The target is a cyclic nucleotide-binding domain-containing protein from Cyanobacteriota, and the sequence used may represent a single domain of it. Its binding site is mostly helical, with a long strip of hydrophobic side chains, charged and polar residues along the margins, and a short loop at one side. The binder is a 68-residue minibinder with three helices.

Target sequence: MLTSVERLLFIRAVPIFRELRDDFLVRLASVMDELSFPNSHSIFTEGQEGRSLYIVVSGKVRVHLADRELARLEQGACFGEMSLFDAEPRSASVTTLETCECLMLTQMQLYDAIDETPDIAINIIRLLSRRIRELNQKLNARENNMATTKVAEFR

Starting binder sequence: SIQRALKLIEEIEDLLENGDDEESNAKIASKSIEAESILASLIKKAQAVGAERSKDPEVKYQYVQQLV

Computed backbone of the complex, before any changes:
């Protein structure tokens, strides 16, 4: 069983949560489930419905389409994070390569935390807004390479 | 919704990685405008719900539905 500090360290691996305030991360981490999977276990299959993300605490998994391997993930890696918000089926399968311990956060757990602490949602929205501004800066740099002054930083 | 904004961000990232032509850049600009509009609207809704909750705690459980 993971301590609150250990859970906090793992949840920072989730890109959308990485820059959240620590007090919000503690609340999200406290509602996550700890799951154990045996070797060669299908955590989920391409095409299945599912609205949860997973973080590998220990062990190794493969991300695949049928028998084609796309990636291998191990301690600290996150998978399934986009499923928290979208209604689409899983885009790939994930199967354990050994005994794995994972943390899981469901969409319902996230929504319950936001209902309890609305500032979590505001913080997420502001982080997404910053991300869009960064992407716009990349676009501007692509379109305007001639002597563009430093009105904005190019990243 | 947050869902739509996240999908637009993913699409913009894919377009930035996979091409640098006039068509790709136009798509990125269009998707970015839509995403910014969605996020601006969500901030206003979240702030309005916060004001309502200060007056009536029952508003609490409706908050998430206005964001998604």
């Amino acid at each position: 069983m993971l301590t609150s500090v250990e859970r906090l360290l793992f949840i920072r691996a989730v890109p959308i949560f990485r820059e959240l305030r620590d007090d919000f991360l503690v609340r999200l981490a406290s509602v996550m489930d700890e799951l154990s999977f045996p070797n060669s276990h299908s955590i989920f299959t391409e095409g299945q419905e599912g609205r949860s993300l997973y973080i590998v605490v220990s062990g190794k998994v493969r991300v695949h389409l049928a028998d084609r391997e796309l990636a291998r993930l191990e301690q600290g890696a996150c998978f399934g994070e986009m499923s928290l918000f979208d209604a689409e089926p899983r885009s790939a399968s994930v199967t354990t390569l050994e005994t794995c311990e994972c943390l899981m956060l469901t969409q319902m757990q996230l929504y319950d935390a936001i209902d309890e602490t609305p500032d979590i949602a505001i913080n997420i929205i502001r982080l997404l807004s910053r991300r869009i501004r960064e992407l716009n800066q990349k676009l501007n740099a692509r379109e305007n390479n001639m002597a563009t002054t430093k009105v904005a930083e190019f990243r | 919704s947050i869902q739509r904004a996240l999908k637009l961000i993913e699409e913009i990232e894919d377009l930035l990685e996979n091409g640098d032509d006039e068509e790709s850049n136009a798509k990125i600009a269009s998707k970015s405008i839509e995403a910014e509009s969605i996020l601006a609207s969500l901030i206003k809704k979240a702030q309005a719900v916060g004001a309502e909750r200060s007056k009536d705690p029952e508003v609490k459980y409706q908050y998430v539905q206005q964001l998604v």

The strip runs through target I122, I125, L128, I132, L135 and L139, with R131, N136 and R142 alongside. Binder helices 1 and 2 lie along it, and the start of helix 1 reaches the target loop at F85, D86 and E88. Binder helix 3 covers the patch from target Y111 to A121.

All structures and outcomes here are computed rather than measured, and real binding may differ. Each variant is made from, and compared with, the baseline, which is the best design up to that point. Substitutions are always in the binder.

## Variant 1: positions 7, 46 and 60

With K7->L, A46->V and K60->M, predicted affinity falls. Binder K7 in helix 1 forms a salt bridge with target E88, whereas leucine finds no stable partner. Valine at 46 keeps the contact with target I122, and methionine at 60 only grazes target D115 and P118. Binder Y63 also loses its packing against target P118. The missing charge pair is a plausible cause, though it is not tested alone. The starting design remains the baseline.

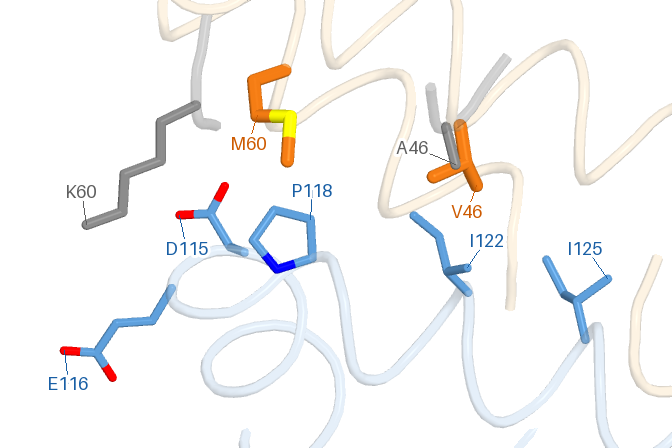
A46->V and K60->M near target D115, P118 and I122, with old side chains in gray, new ones in orange and target residues in blue. Here and below, any dashes link polar atoms that lie close in one sampled model; a bond that most other predictions lack is treated as absent in the text.

## Variant 2: positions 12, 16 and 42

The combination I12->S, L16->Y and L42->H ranks lower. Binder I12 in helix 1 covers target L135, which the small, polar serine hardly reaches. Tyrosine at 16 retains the leucine's contacts and adds target L139, while histidine at 42 still rests on target I125. Binder N25 gains a hydrogen bond to target E143, and binder E36 loses one to target N136. Placing polar groups against the hydrophobic strip may outweigh the added contacts, and the baseline stands.

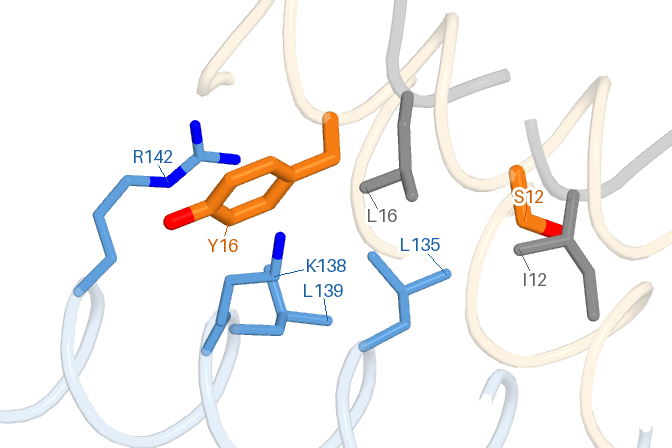
L16->Y and I12->S beside target L135, K138, L139 and R142.

## Variant 3: positions 6, 39 and 42

L6->V, L39->F and L42->H together give a large predicted loss. In the baseline, binder L6 sits against target F85 and L128, binder L39 against target I125, L128 and S129, and binder L42 against target I125. The variant cannot be placed reliably on the target, so its contacts are unknown. Changing the size or polarity of three leucines around one hydrophobic patch probably spoils the fit, and none of the changes is kept.

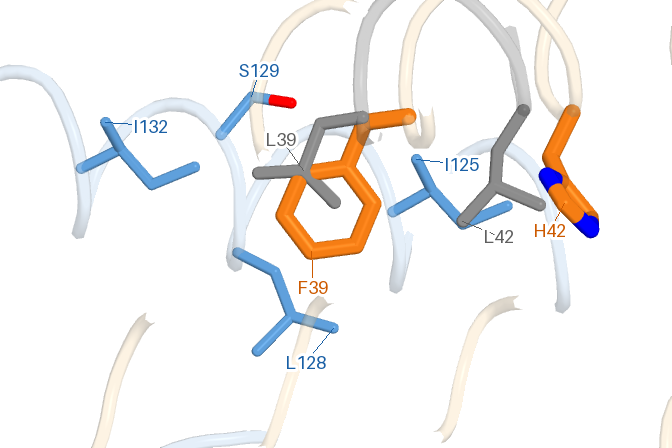
L39->F and L42->H with target I125, L128, S129 and I132.

## Variant 4: position 28

I28->L is strongly disfavored by the calculation. Binder I28, early in helix 2, lies against target L139, and with leucine the model no longer settles on a binding mode. The two side chains are equal in size and differ in where they branch. Shape therefore seems to matter here, either against the target or between the binder's own helices, although the contacts do not explain so large an effect. Isoleucine stays.

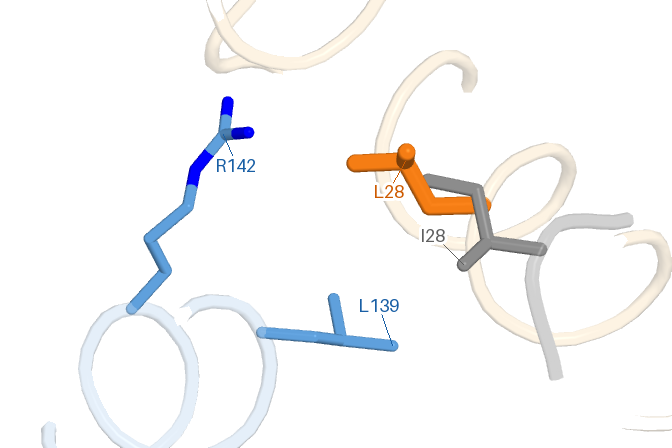
I28->L next to target L139 and R142.

## Variant 5: positions 25, 39 and 43

A variant carrying N25->H, L39->F and I43->V ranks much worse. All three positions are in helix 2. In the baseline, binder N25 touches target L139 and hydrogen-bonds to target R142, while binder L39 and I43 both meet target I125. No dependable complex is predicted after the changes. L39->F is shared with variant 3, which suggests that the ring is too bulky, but the other substitutions could also contribute. The baseline is unchanged.

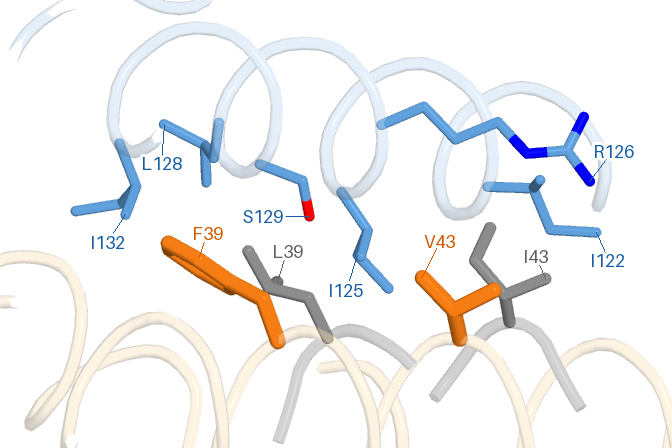
L39->F and I43->V among target I122, I125, L128, S129 and I132.

## Variant 6: position 39

Predicted affinity falls with L39->V alone. The shorter side chain keeps target S129 and picks up I132, but gives up I125 and L128. The effect spreads, with binder I9 shifting from target L128 to L135, binder L16 leaving target L135, and binder Y63 leaving target P118. Leucine appears to have the reach needed to seat helix 2 on the middle of the strip, and it is retained.

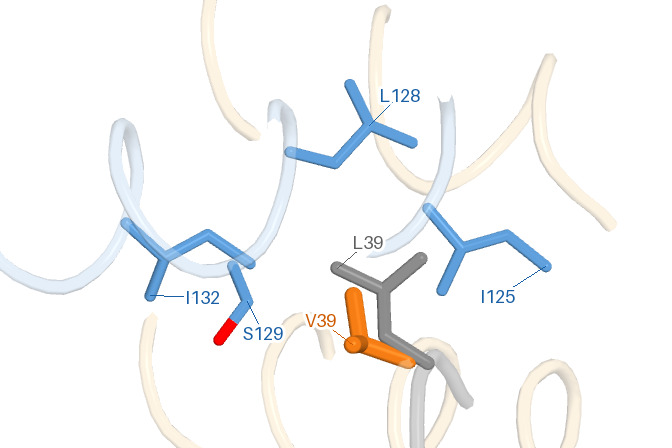
L39->V facing target I125, L128, S129 and I132.

## Variant 7: positions 10, 19 and 50

With E10->Y, G19->D and G50->A, the design ranks higher. Binder E10 in helix 1 only brushes target M82, whereas tyrosine packs against it and hydrogen-bonds to target E81. Aspartate at loop position 19 preserves the backbone hydrogen bond to target R142, and alanine at 50 comes lightly against target P118 and I122. Binder Q3 loses its hydrogen bond to the backbone of target F85.

The tyrosine makes the clearest new contacts and removes a negative charge near target E81. The aspartate could also complement the arginine, and alanine generally stabilizes a helix better than glycine, so the credit cannot be assigned. All three substitutions enter the new baseline.

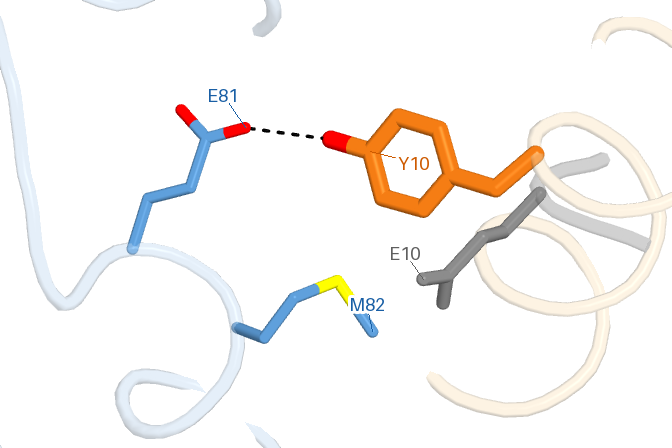
E10->Y beside target E81 and M82.

## Variant 8: positions 2, 29 and 42

The calculation strongly disfavors I2->A, A29->Y and L42->Y in combination. Binder I2 spans target F85 and I125 in the baseline, binder L42 also covers target I125, and binder A29 lies just within reach of target L139. The variant has no well-defined position on the target. It may both leave a gap at position 2 and crowd helix 2 with large rings, and it is not carried forward.

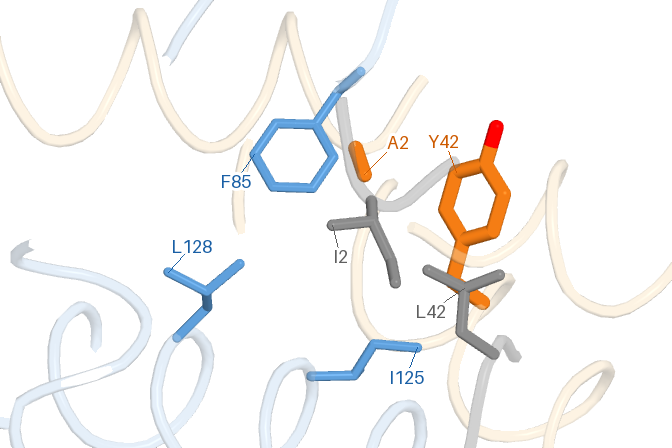
I2->A and L42->Y with target F85, I125 and L128.

## Variant 9: positions 22, 46 and 63

E22->D, A46->E and Y63->W produce a large predicted loss. Binder E22 packs against target M146 and pairs with K150, but the shorter aspartate scarcely reaches either. Glutamate at 46 brings a charge against hydrophobic target I122. Tryptophan at 63, in helix 3, keeps target I114 and A121 but loses the tyrosine's packing on P118 and its hydrogen bond to that residue's backbone. Each change is a plausible liability, and a new contact between binder L39 and target I132 does not compensate. The baseline holds.

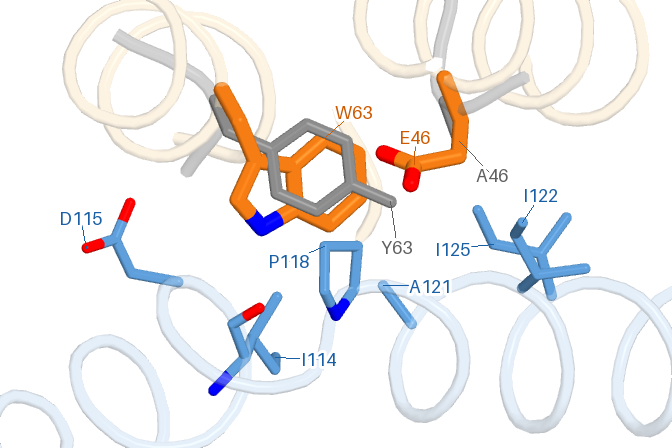
Y63->W and A46->E near target I114, P118, A121 and I122.

## Variant 10: positions 9, 10 and 32

The set I9->F, Y10->I and S32->H ranks far lower. In the baseline, binder I9 rests on target L128 and I132, binder Y10 engages target E81 and M82, and binder S32 hydrogen-bonds to target N136. The model gives no trustworthy arrangement for the variant. Isoleucine cannot supply the tyrosine's hydrogen bond, and the rings at 9 and 32 may be too large for the space beside the target helix. All three are discarded.

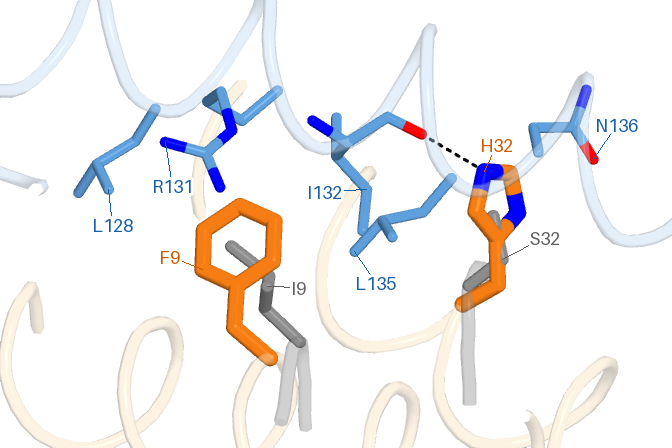
I9->F and S32->H along target L128, I132, L135 and N136.

## Variant 11: positions 15, 16 and 67

Predicted affinity falls sharply with L15->A, L16->S and L67->V. At the end of helix 1, binder L16 covers target L135, K138 and R142, and the backbones of binder L15 and L16 both hydrogen-bond to that arginine. Only a faint contact from the serine survives, and binder S24 loses its bond to the arginine too. Position 67 stays marginal, while binder V68 gains target F85. The two leucines in helix 1 probably help hold the backbone in place around target R142, and the baseline is kept.

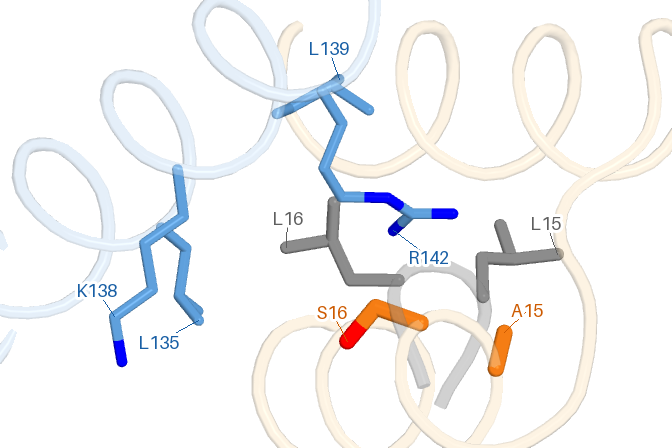
L16->S and L15->A next to target L135, K138, L139 and R142.

## Variant 12: positions 25, 39 and 67

N25->D, L39->F and L67->I rank much worse as a group. Binder N25 ordinarily contacts target L139, R142 and E143, binder L39 occupies the middle of the strip, and binder L67 skims target A121 and I125. No reliable complex emerges, as in both earlier variants containing L39->F. This strengthens the suspicion of crowding, although aspartate at 25 might also repel target E143. The baseline does not change.

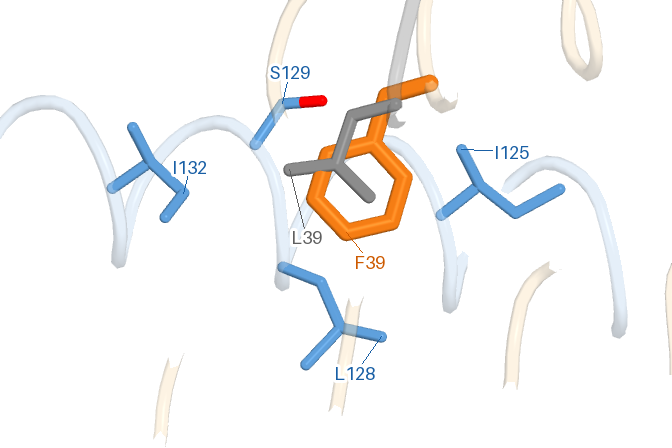
L39->F with target I125, L128, S129 and I132.

## Variant 13: position 3

Q3->G gives a predicted gain. Binder Q3, at the start of helix 1, packs against target F85 and D86, whereas glycine makes only light contact with them. Binder S1 now hydrogen-bonds to target D86. Removing the side chain may let the helix tip settle against the loop, where an aspartate is a natural partner for the exposed amide groups of a first helical turn. This variant becomes the baseline.

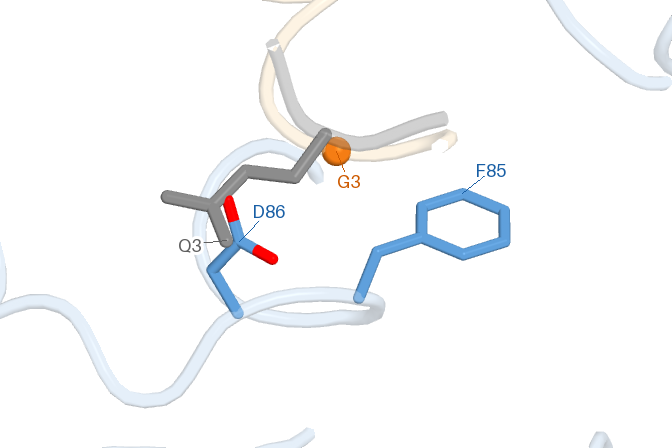
Q3->G beside target F85 and D86.

## Variant 14: positions 32, 49 and 61

With S32->A, V49->L and Y61->M, the ranking is essentially unchanged. Alanine at 32 gives up the hydrogen bond to target N136 and sits loosely near it and I132. Position 49 has no persistent target contact with either side chain, and position 61 only grazes target D115 in both forms. The serine's hydrogen bond seems dispensable, unless the other changes offset its loss. The baseline is retained.

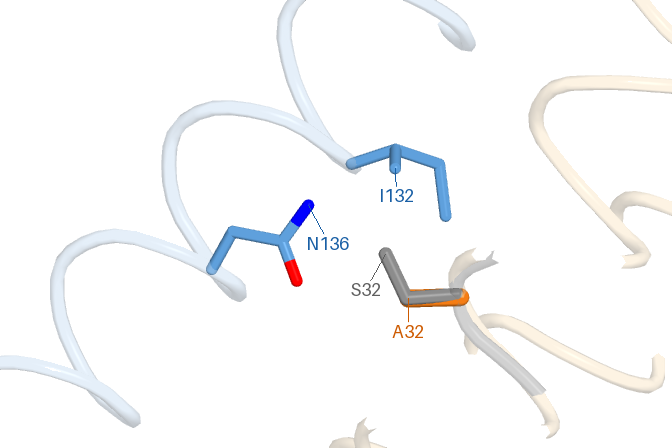
S32->A near target I132 and N136.

## Variant 15: position 49

On its own, V49->L leaves predicted affinity about level. Neither side chain at this helix 2 position engages the target consistently. The hydrogen bond from binder S1 to target D86 disappears without a clear penalty, so that bond is unlikely to account by itself for the gain in variant 13. Valine stays.

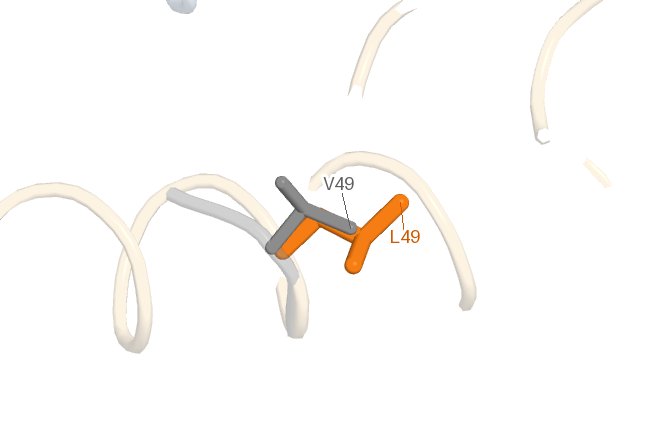
V49->L, with no target residue close enough to be drawn.

## Variant 16: position 61

Y61->M alone ranks about the same as the baseline, and is not adopted. Both side chains sit at the margin of helix 3, just touching target D115. Binder S1 again loses target D86, and binder K7 no longer packs on target M82. With the substitutions at 49 and 61 each neutral, S32->A is probably close to neutral as well.

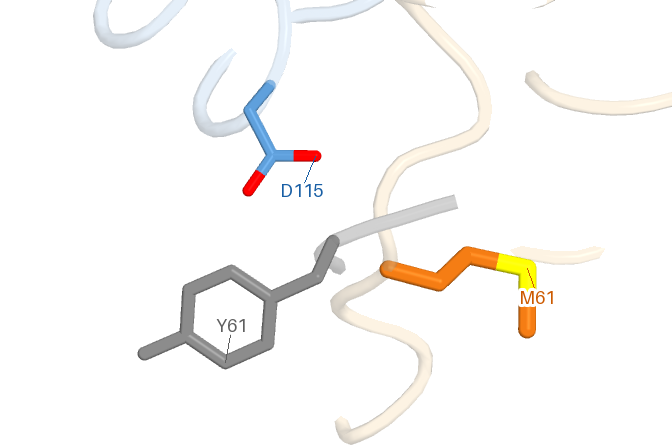
Y61->M next to target D115.

## Variant 17: position 68

V68->I is neither favored nor disfavored by the calculation. The terminal valine rests on target Y111, and isoleucine extends this to target F85, Q107 and L110. Binder I2, V49 and Y61 also gain packing on target I124, P118 and M108, respectively. However, binder S1 and R53 lose their hydrogen bonds to target D86 and the D115 backbone. The changes may cancel, or contacts at a mobile chain end may count for little. The baseline stays.

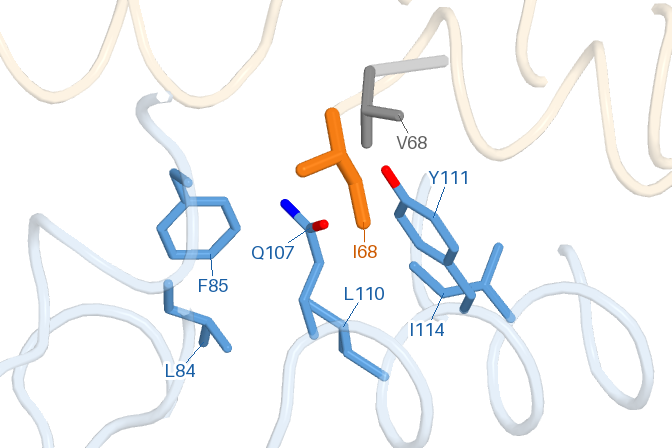
V68->I among target F85, Q107, L110 and Y111.

## The final design

The best design is variant 13, which carries Q3->G, E10->Y, G19->D and G50->A. It ranks far higher than the starting design, and its interface is predicted with confidence.

Final binder sequence: SIGRALKLIYEIEDLLENDDDEESNAKIASKSIEAESILASLIKKAQAVAAERSKDPEVKYQYVQQLV

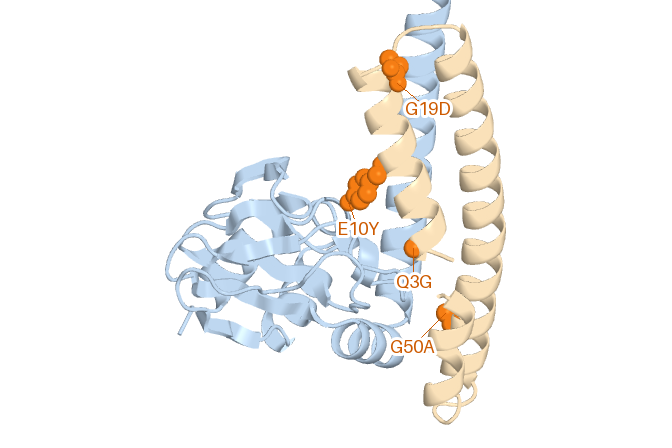
The whole final complex, with the target in pale blue, the binder in pale orange and side chains that differ from the start as orange spheres.

## What the predictions favor

The predictions favor closely fitted aliphatic side chains along the target's hydrophobic strip. Binder I2, L6, I9, I12 and L16 in helix 1, and I28, L39, L42 and I43 in helix 2, cover target F85 and the run from I122 to L139. The firmest evidence is for isoleucine at binder position 28 and leucine at 39, where even conservative single substitutions rank lower. Combinations that put rings, polar groups or much smaller residues into this core are also disfavored.

Around the core, the favored design has glycine at binder position 3 beside the target loop, and tyrosine at 10 against target E81 and M82, the latter gained together with D19 and A50. It retains charge pairs from binder K7, E13, E22 and R53 to target E88, R131, K150 and D115, respectively, and binder Y63 against target P118. Target R142 is held by the binder backbone at 15, 16 and 19 and by binder D20, S24 and N25, an arrangement best left intact.

Binder positions 49, 61 and 68 tolerate the hydrophobic replacements tried, and 32 appears to accept alanine, all without a predicted gain. Overall, the calculation favors preserving the shape of the core and refining its edges, and added contacts alone do not ensure a higher rank.